# Fitting a nanobody to the helices of an Hpt domain

A helical surface poses an awkward chemical problem. Its backbone polar groups are largely occupied with one another, so a binder must rely mostly on side chains. At this site on an Hpt domain-containing protein from Azohydromonas, those are a mixture of small aliphatic groups and long charged ones. A binder has to cover the former without stranding the latter away from water.

The target sequence is: MTRPDDRVPDAPPPAAGASAALLPVLDAASVQRLRELDPDGRNGLIARILDTFVESLVRHAREFAQARAAGDHDALRRVAHTLKSSSASVGALDLSRTCADVERRVREGDVAALDAPLDLLAAHLQRLLVLAGRAAADSR

The starting binder is a nanobody of 115 residues: QVQLQESGGGLVQPGGSLRLSCAASGSISSVAGMGWYRQPPGKQREWVATITFTGGTEYADSVKGRFAISRDNAKNTVYLQMNDLKPEDTAVYYCNAFGGRRHSWGQGTQVTVSS

Co-folded model of the target and the binder:
Amino acid sequence: MTRPDDRVPDAPPPAAGASAALLPVLDAASVQRLRELDPDGRNGLIARILDTFVESLVRHAREFAQARAAGDHDALRRVAHTLKSSSASVGALDLSRTCADVERRVREGDVAALDAPLDLLAAHLQRLLVLAGRAAADSR
Amino acid sequence: QVQLQESGGGLVQPGGSLRLSCAASGSISSVAGMGWYRQPPGKQREWVATITFTGGTEYADSVKGRFAISRDNAKNTVYLQMNDLKPEDTAVYYCNAFGGRRHSWGQGTQVTVSS
């Protein structure tokens, strides 16, 4: 009886599944600018940029949830500030715009109606995390 | 890293139900999400369902309404509840955990749907 893992995939492909699943939902112009930094793809730059972005998403989604549960508006502003920039650079523009709105509202003291913008931010984070979690079993 | 072990597979009649479990060792809370994949006989592994750290879920069209993914953080375990099983659901089911560049895979558990 052959063991199920005779072809053991000791190392999954470097970030291929996670980063590839994000590309279709990113802004095409933003992705094109990233492709121009590694024109033939030999350095794997886009995959590394997107993997770094996903690692940032995971960390900041935790910080966001903690700040929201604590009602900590300054922490929400700080997380939104960081996510605004990182999401814009990779073309996750819906998340970036929502983060900008949260940051602006907290900065201006307009905090009485934050629940709707925070729900929208959470939904964008969740969508990106789900896409990033689809592994490269069928990618390449 | 995260180590994953699937269980709960077996032989079941069409229309039946099974619940798969994926026990994780290490820090399950440090991953972006976990998912289930399956490899039918003679076919490539295909995505089935994902659950994110925030609790969001997504399913392949072929299993929507029949399968439910869930998480129990106290037990570091992810479940796949499979209802209304069909012969085409026959496959080895794999658990996956993902965060950034890191993917962890389980060894798989066999599900066979047959009369």
């Amino acid at each position: 009886m052959t063991r199920p893992d005779d072809r053991v995939p000791d190392a999954p492909p470097p970030a291929a599944g996670a980063s590839a699943a994000l590309l279709p939902v990113l802004d095409a112009a933003s992705v094109q600018r990233l492709r121009e930094l590694d024109p033939d793809g030999r350095n794997g730059l886009i995959a590394r940029i997107l993997d770094t972005f996903v690692e940032s998403l995971v960390r900041h989604a935790r910080e966001f949830a903690q700040a929201r549960a604590a009602g900590d508006h300054d922490a929400l502003r700080r997380v939104a500030h960081t996510l605004k920039s990182s999401s814009a650079s990779v073309g996750a523009l819906d998340l970036s715009r929502t983060c900008a709105d949260v940051e602006r509202r907290v900065r201006e003291g307009d905090v009485a109606a934050l629940d709707a913008p925070l729900d929208l931010l959470a939904a964008h984070l969740q969508r990106l995390l789900v896409l990033a979690g689809r592994a490269a079993a069928d990618s390449r | 890293q995260v180590q994953l072990q699937e269980s709960g597979g077996g032989l079941v009649q069409p229309g039946g139900s099974l619940r798969l479990s994926c026990a994780a060792s290490g820090s399950i809370s440090s991953v972006a999400g976990m998912g289930w994949y399956r490899q039918p006989p003679g076919k490539q592994r295909e995505w089935v369902a994902t659950i994110t750290f925030t609790g969001g879920t997504e399913y392949a069209d072929s299993v929507k309404g029949r399968f439910a993914i869930s998480r129990d953080n106290a037990k570091n375990t992810v479940y796949l509840q499979m209802n209304d099983l069909k012969p085409e659901d026959t496959a080895v089911y794999y658990c996956n955990a993902f965060g950034g560049r890191r993917h962890s895979w389980g060894q798989g558990t066999q599900v066979t749907v047959s009369s």

Numbering runs sequentially along each chain, with no antibody scheme. All structures and outcomes here come from computed models of the interface, and no affinity has been measured. Each variant is made from, and compared with, the best design so far, called the incumbent. Mutations are always in the nanobody.

## The three loops

The first variant combines V31I and T54D. Val31 in CDR1 hydrogen-bonds through its backbone to target Arg62, while Thr54 in CDR2 only grazes target Gln126. The modelled interface improves, and this variant becomes the incumbent.

Ile31 keeps the backbone bond, and Asp54 packs against Gln126 and hydrogen-bonds to it, as the binder's Gly56 loses its own bond there. The binder's Phe53 gains target Ala65 and its His103 gains Gly133, though its Phe98 releases Val54 and Ala132. A carboxylate suits a glutamine amide, but the credit cannot be divided between the mutations.

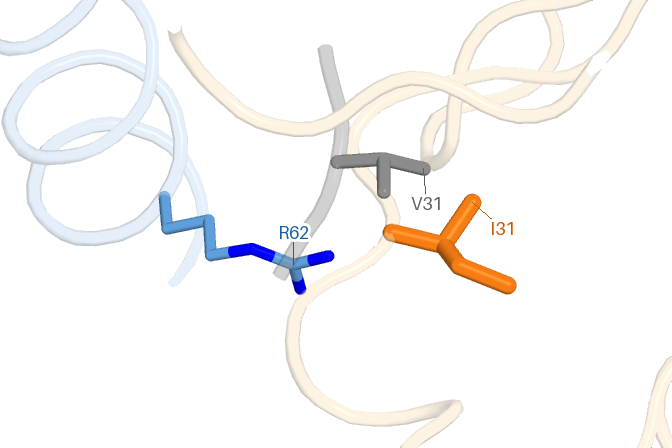
V31I beside target Arg62, with the old side chain in gray, the new one in orange and target residues in blue. Each close-up shows one of several predicted models, with close polar atoms joined by dashes; the discussion ignores those that don't recur across predictions.

Next come A32F and G100D. Ala32 in CDR1 rests on target Val58, and Gly100 in CDR3 skims target Val54, Glu55 and Val58. The pair is predicted to diminish binding sharply, and no reliable pose emerges. Both add bulk near Val58, and the aspartate may also be repelled by Glu55, so either could be responsible.

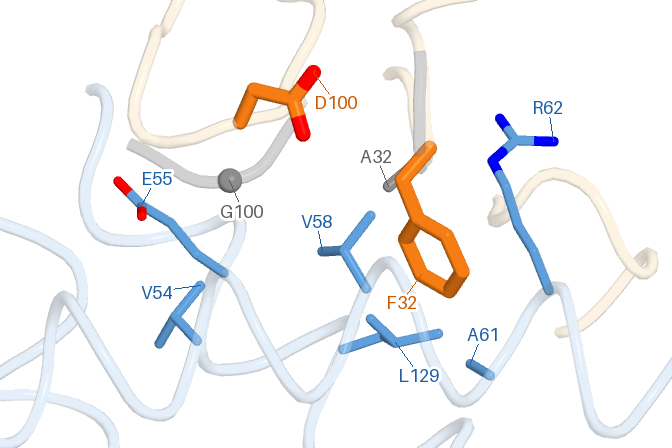
A32F and G100D superposed on the incumbent's pose, near target Val54, Glu55, Val58 and Arg62.

D54Q with G100S alters the aspartate bonded to target Gln126 and the same lightly touching glycine. This variant is predicted to bind more weakly. The pose shifts, and Ser100 meets target Glu55, but Gln54 merely brushes Gln126 and nearby residues, while the binder's Phe53 loses Ala65 and Leu129. A loosened CDR2 is a plausible cause, whichever mutation starts it.

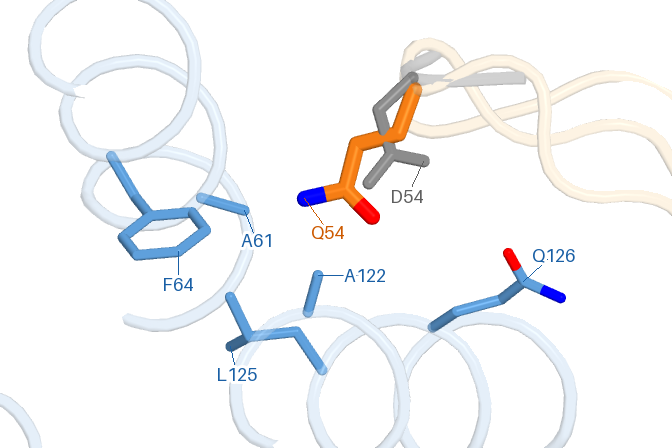
D54Q with the old binder superposed on the new pose, near target Ala61, Phe64, Leu125 and Gln126.

F98L replaces a CDR3 ring that lies against target Leu129 and Gly133. The modelled interface deteriorates badly, leaving no trustworthy pose. Glycine leaves a flat patch on a helix, which a branched leucine probably covers less well than a planar ring.

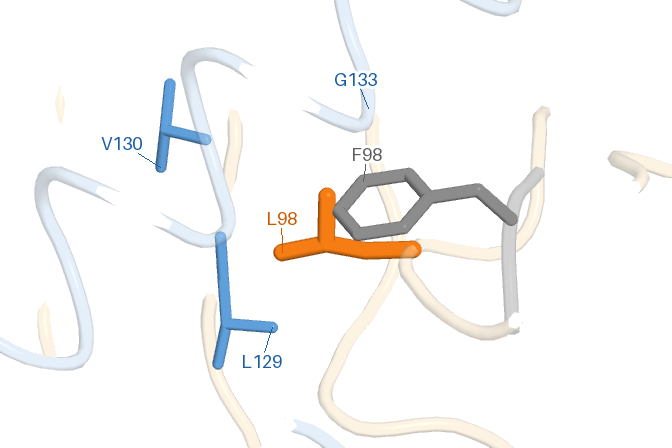
F98L with target Leu129, Val130 and Gly133.

S30E changes a CDR1 serine in only marginal contact with target Arg62. Predicted binding is essentially unchanged, so the incumbent stays. The pose moves, yet Glu30 is just as peripheral and makes no salt bridge. An opposite charge nearby is evidently not enough.

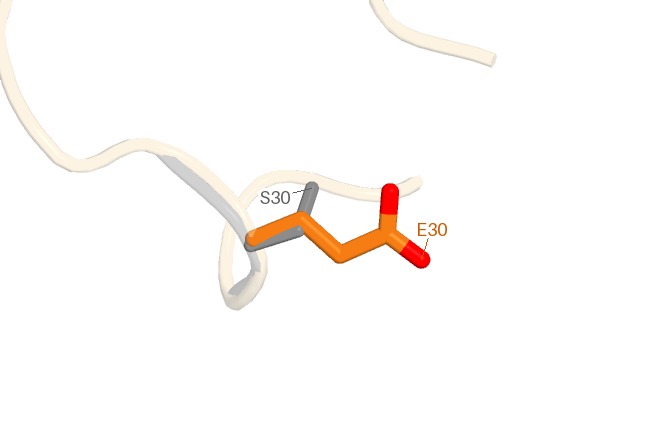
S30E with the old binder superposed on the new pose and no target residue close enough to draw.

## CDR3 and the helices beneath it

H103S shortens a side chain that packs against target Gly133 and Ala136. It is predicted to boost binding greatly and is carried forward. Ser103 retains only Ala136, the pose shifts, and the binder's Thr52 now reaches target Gln126. The imidazole may have been propping the nanobody away from the helix, so that removing it lets distant parts settle.

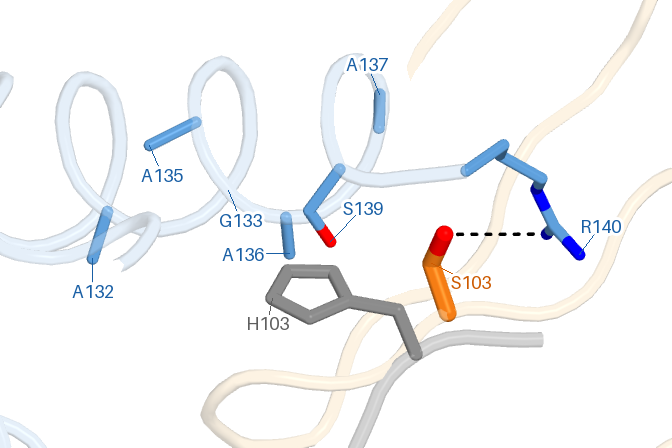
H103S with target Gly133, Ala136, Ala137 and their neighbours.

F98H and G99T are then made together. Phe98 covers target Leu129 and Gly133, whereas Gly99 has no persistent partner. The variant is predicted to bind more tightly and takes over as incumbent.

His98 still lies on Gly133 and adds a hydrogen bond to the backbone of Leu129. Thr99 just brushes target Val58, and the binder's Arg101 gains target Val54. Histidine keeps the flat ring that leucine lacked and adds a polar edge, an attractive explanation, although threonine might also help by restraining the loop.

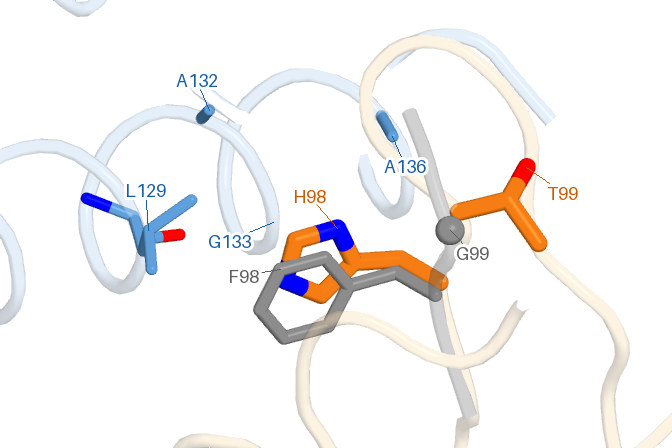
F98H and G99T with target Leu129, Ala132, Gly133 and Ala136.

R101Y removes an arginine that packs on target Asp51, Val54 and Glu55 and forms salt bridges with the acids. The modelled interface neither improves nor deteriorates appreciably, and Arg101 is kept. Tyr101 packs against target Ala18, Asp51 and Glu55. Exposed salt bridges often yield little once desolvation is paid for, and aromatic packing may make up the difference.

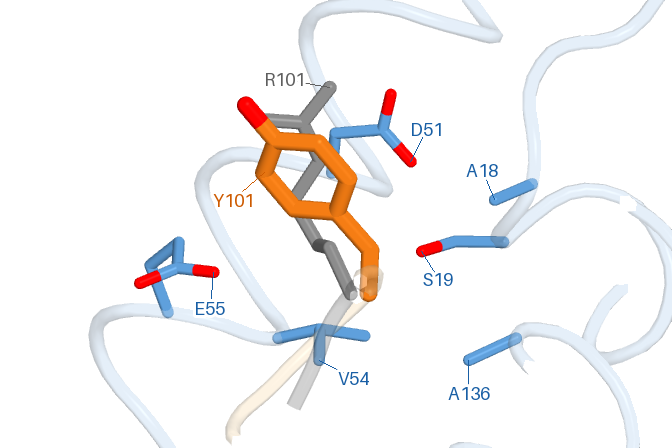
R101Y with target Ala18, Asp51, Val54 and Glu55.

G100N is tested alone. The glycine now sits lightly against target Val54, Val58, Ala132, Gly133 and Ala136, between two helices. The mutation is predicted to diminish binding severely, and the model finds no convincing pose. Together with the aspartate and serine variants, this suggests that there is little room for a side chain, or that the loop needs glycine's backbone freedom.

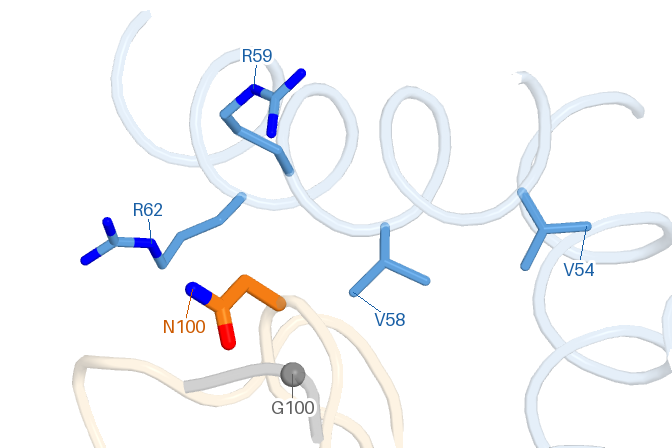
G100N with target Val54, Val58, Arg59 and Arg62.

## The surface around target Arg62

F53K replaces the CDR2 ring that spans target Ala61, Arg62, Ala65 and Leu129. This variant is predicted to bind far more weakly, with no dependable pose. Lysine presumably forfeits broad nonpolar packing while bringing a positive charge up to an arginine.

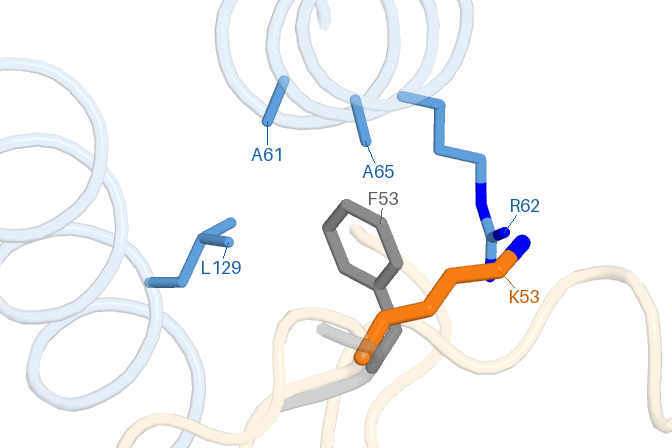
F53K superposed on the incumbent's pose, with target Ala61, Arg62, Ala65 and Leu129.

S29N with F53Y changes that same ring and a CDR1 serine whose backbone bonds to target Arg62. The modelled interface deteriorates markedly.

Asn29 preserves the backbone bond. Tyr53 hydrogen-bonds to the backbone of target Ala61 and Arg62 but no longer packs on Leu129. The binder's Thr52 and Asp54 both lose target Gln126, which bonds to the backbone of binder Thr57 instead. Accommodating the hydroxyl may pull CDR2 out of place, though a contribution from Asn29 cannot be excluded.

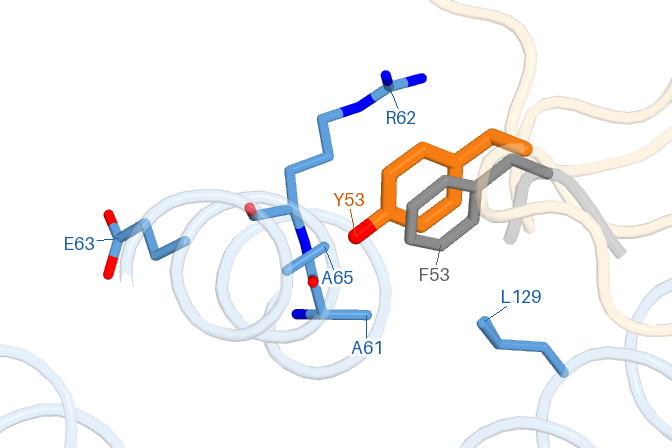
F53Y with target Ala61, Arg62, Ala65 and Leu129.

In A32H with E58Q, the outgoing alanine touches target Val58, and the outgoing CDR2 glutamate packs on target Arg127 and Val130. Together they are predicted to diminish binding substantially.

His32 keeps Val58 and hydrogen-bonds to target Arg62, while Gln58 keeps only Val130, which the binder's Trp47 also reaches. The bonds from binder Ser29 to Arg62 and from His98 to Leu129 disappear. Crowding at position 32 would fit the earlier phenylalanine variant, but losing the acid beside Arg127 could matter as well.

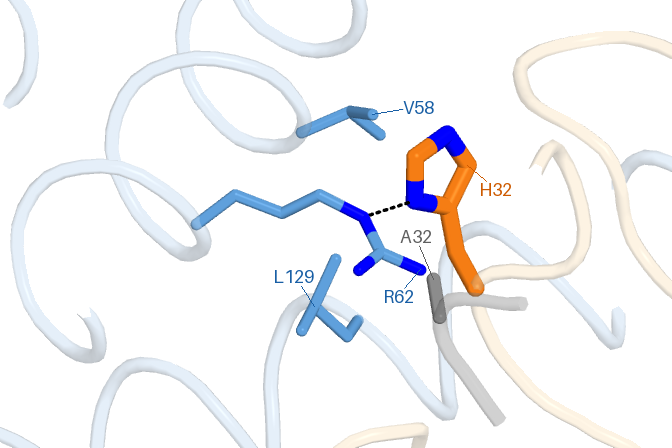
A32H with target Val58, Arg62 and Leu129.

## The charged margins

S29T and R101D alter the serine with a backbone bond to target Arg62 and the arginine paired with target Asp51 and Glu55. Much weaker binding is predicted, and no pose is well defined. Tyrosine was tolerated at 101, so losing the positive charge seems an insufficient explanation. Placing an acid among acids is a likelier cause, although Thr29 is never tested alone.

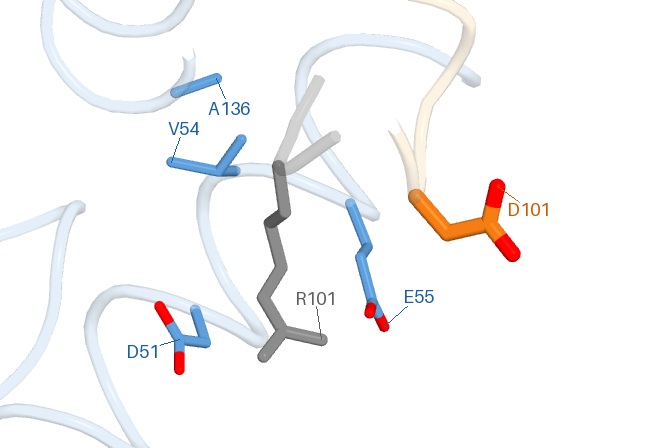
R101D superposed on the incumbent's pose, with target Asp51, Val54, Glu55 and Ala136.

E58R with T99N replaces the glutamate lying against target Arg127 and Val130 and the threonine that grazes target Val58. Here the modelled interface deteriorates steeply. In a shifted pose, Arg58 meets target Ala15, Asn99 skims target Leu131, and the binder's His98 loses its bond to Leu129. Repulsion from Arg127 could drive the move, but the effect of Asn99 is not separable.

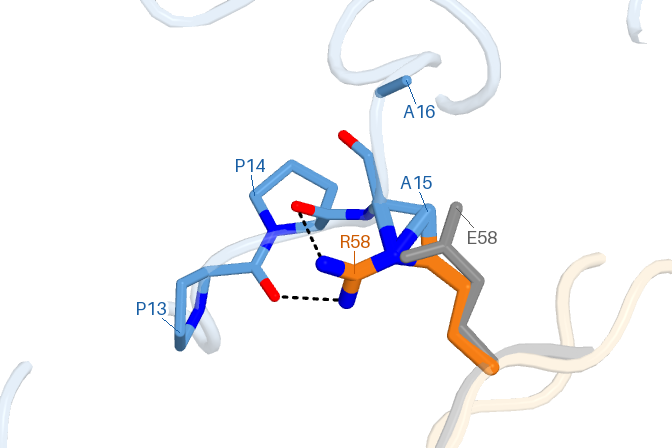
E58R with the old binder superposed on the new pose, near target Pro13, Pro14, Ala15 and Ala16.

## CDR2 and the helix bearing target Gln126

S30A accompanies T52D. Ser30 hardly reaches target Arg62, while Thr52 packs against target Gln126 and Leu129. The variant is predicted to bind far more weakly and has no credible pose. Since position 30 accepted glutamate, suspicion falls on Asp52, which would press a charge against leucine, close to the binder's own Asp54.

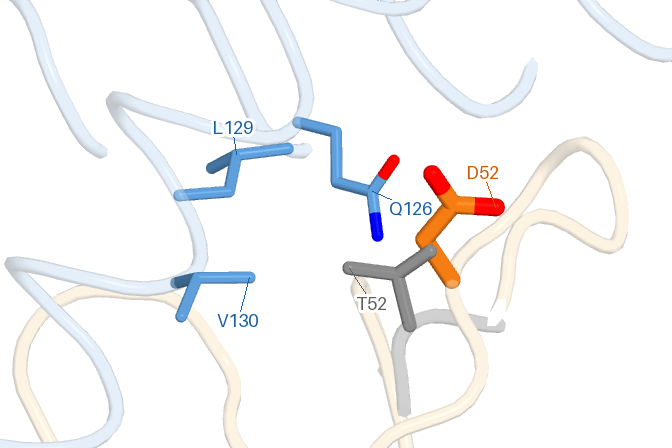
T52D with target Gln126, Leu129 and Val130.

D54T with S103N restores the original threonine in place of the aspartate bonded to target Gln126, and enlarges the serine resting on target Ala136. The combination is predicted to diminish binding heavily.

Asn103 still touches Ala136, but Thr54 has no lasting contact. The binder's Thr52 loses Gln126, which again bonds to the backbone of Thr57. Binder Phe53 loses Ala65, and His98 its bond to Leu129. This fits a preference for aspartate at 54 and a small residue at 103, without showing which matters more.

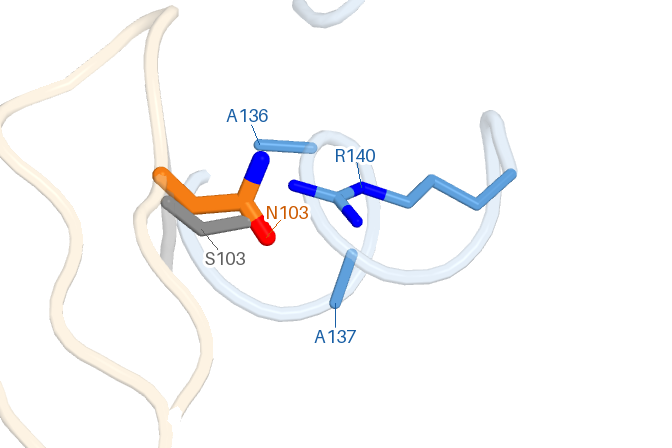
S103N with target Ala136, Ala137 and Arg140.

T50V and F53M change a CDR2 threonine packed on target Val130 and the ring over target Ala61, Arg62, Ala65 and Leu129. The modelled interface deteriorates drastically, with no reliable pose to inspect. Flexible methionine may be a poor substitute for a rigid ring, though the loss of the threonine hydroxyl could also count.

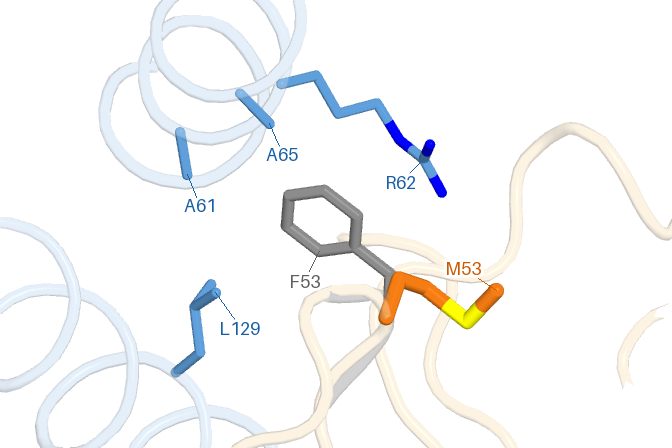
F53M superposed on the incumbent's pose, with target Ala61, Arg62, Ala65 and Leu129.

## The assembled interface

The best design carries V31I, T54D, F98H, G99T and H103S. It is predicted to bind far more tightly than the starting nanobody, and its interface is modelled with confidence.

Its sequence is: QVQLQESGGGLVQPGGSLRLSCAASGSISSIAGMGWYRQPPGKQREWVATITFDGGTEYADSVKGRFAISRDNAKNTVYLQMNDLKPEDTAVYYCNAHTGRRSSWGQGTQVTVSS

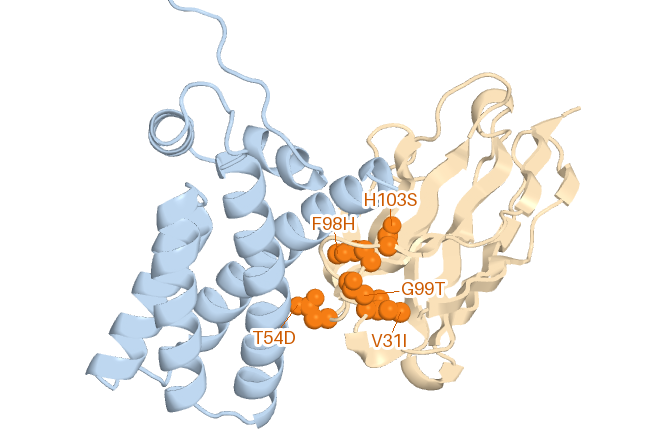
The final complex, with the target in pale blue, the binder in pale orange and side chains that differ from the start as orange spheres.

The predictions favor flat rings over the target's small residues. The binder's Phe53 should cover target Ala61, Arg62, Ala65 and Leu129, and position 98 should lay a ring on Gly133, with histidine also bonding to the Leu129 backbone. They also favor small side chains where the approach is close: Gly100, Ser103 and, less certainly, Ala32.

Along the Gln126 helix, the preferred binder residues are Asp54 for the hydrogen bond, Thr50 and Thr52 for packing, and Glu58 beside target Arg127, though this evidence comes from paired mutations. Binder positions 29 and 31 hold target Arg62 through their backbones. The framework's Tyr37 and Trp105 rest on target Ala137, and its Trp47 on Arg134, all untested. Position 101 accepts arginine or tyrosine, and position 30 tolerates glutamate.

The predictions argue against leucine at 98, any side chain at 100, and lysine at 53. More tentatively, they disfavor tyrosine or methionine at 53, acids at 52 or 101, a positive charge at 58, and new hydrogen bonds that come at the expense of established packing.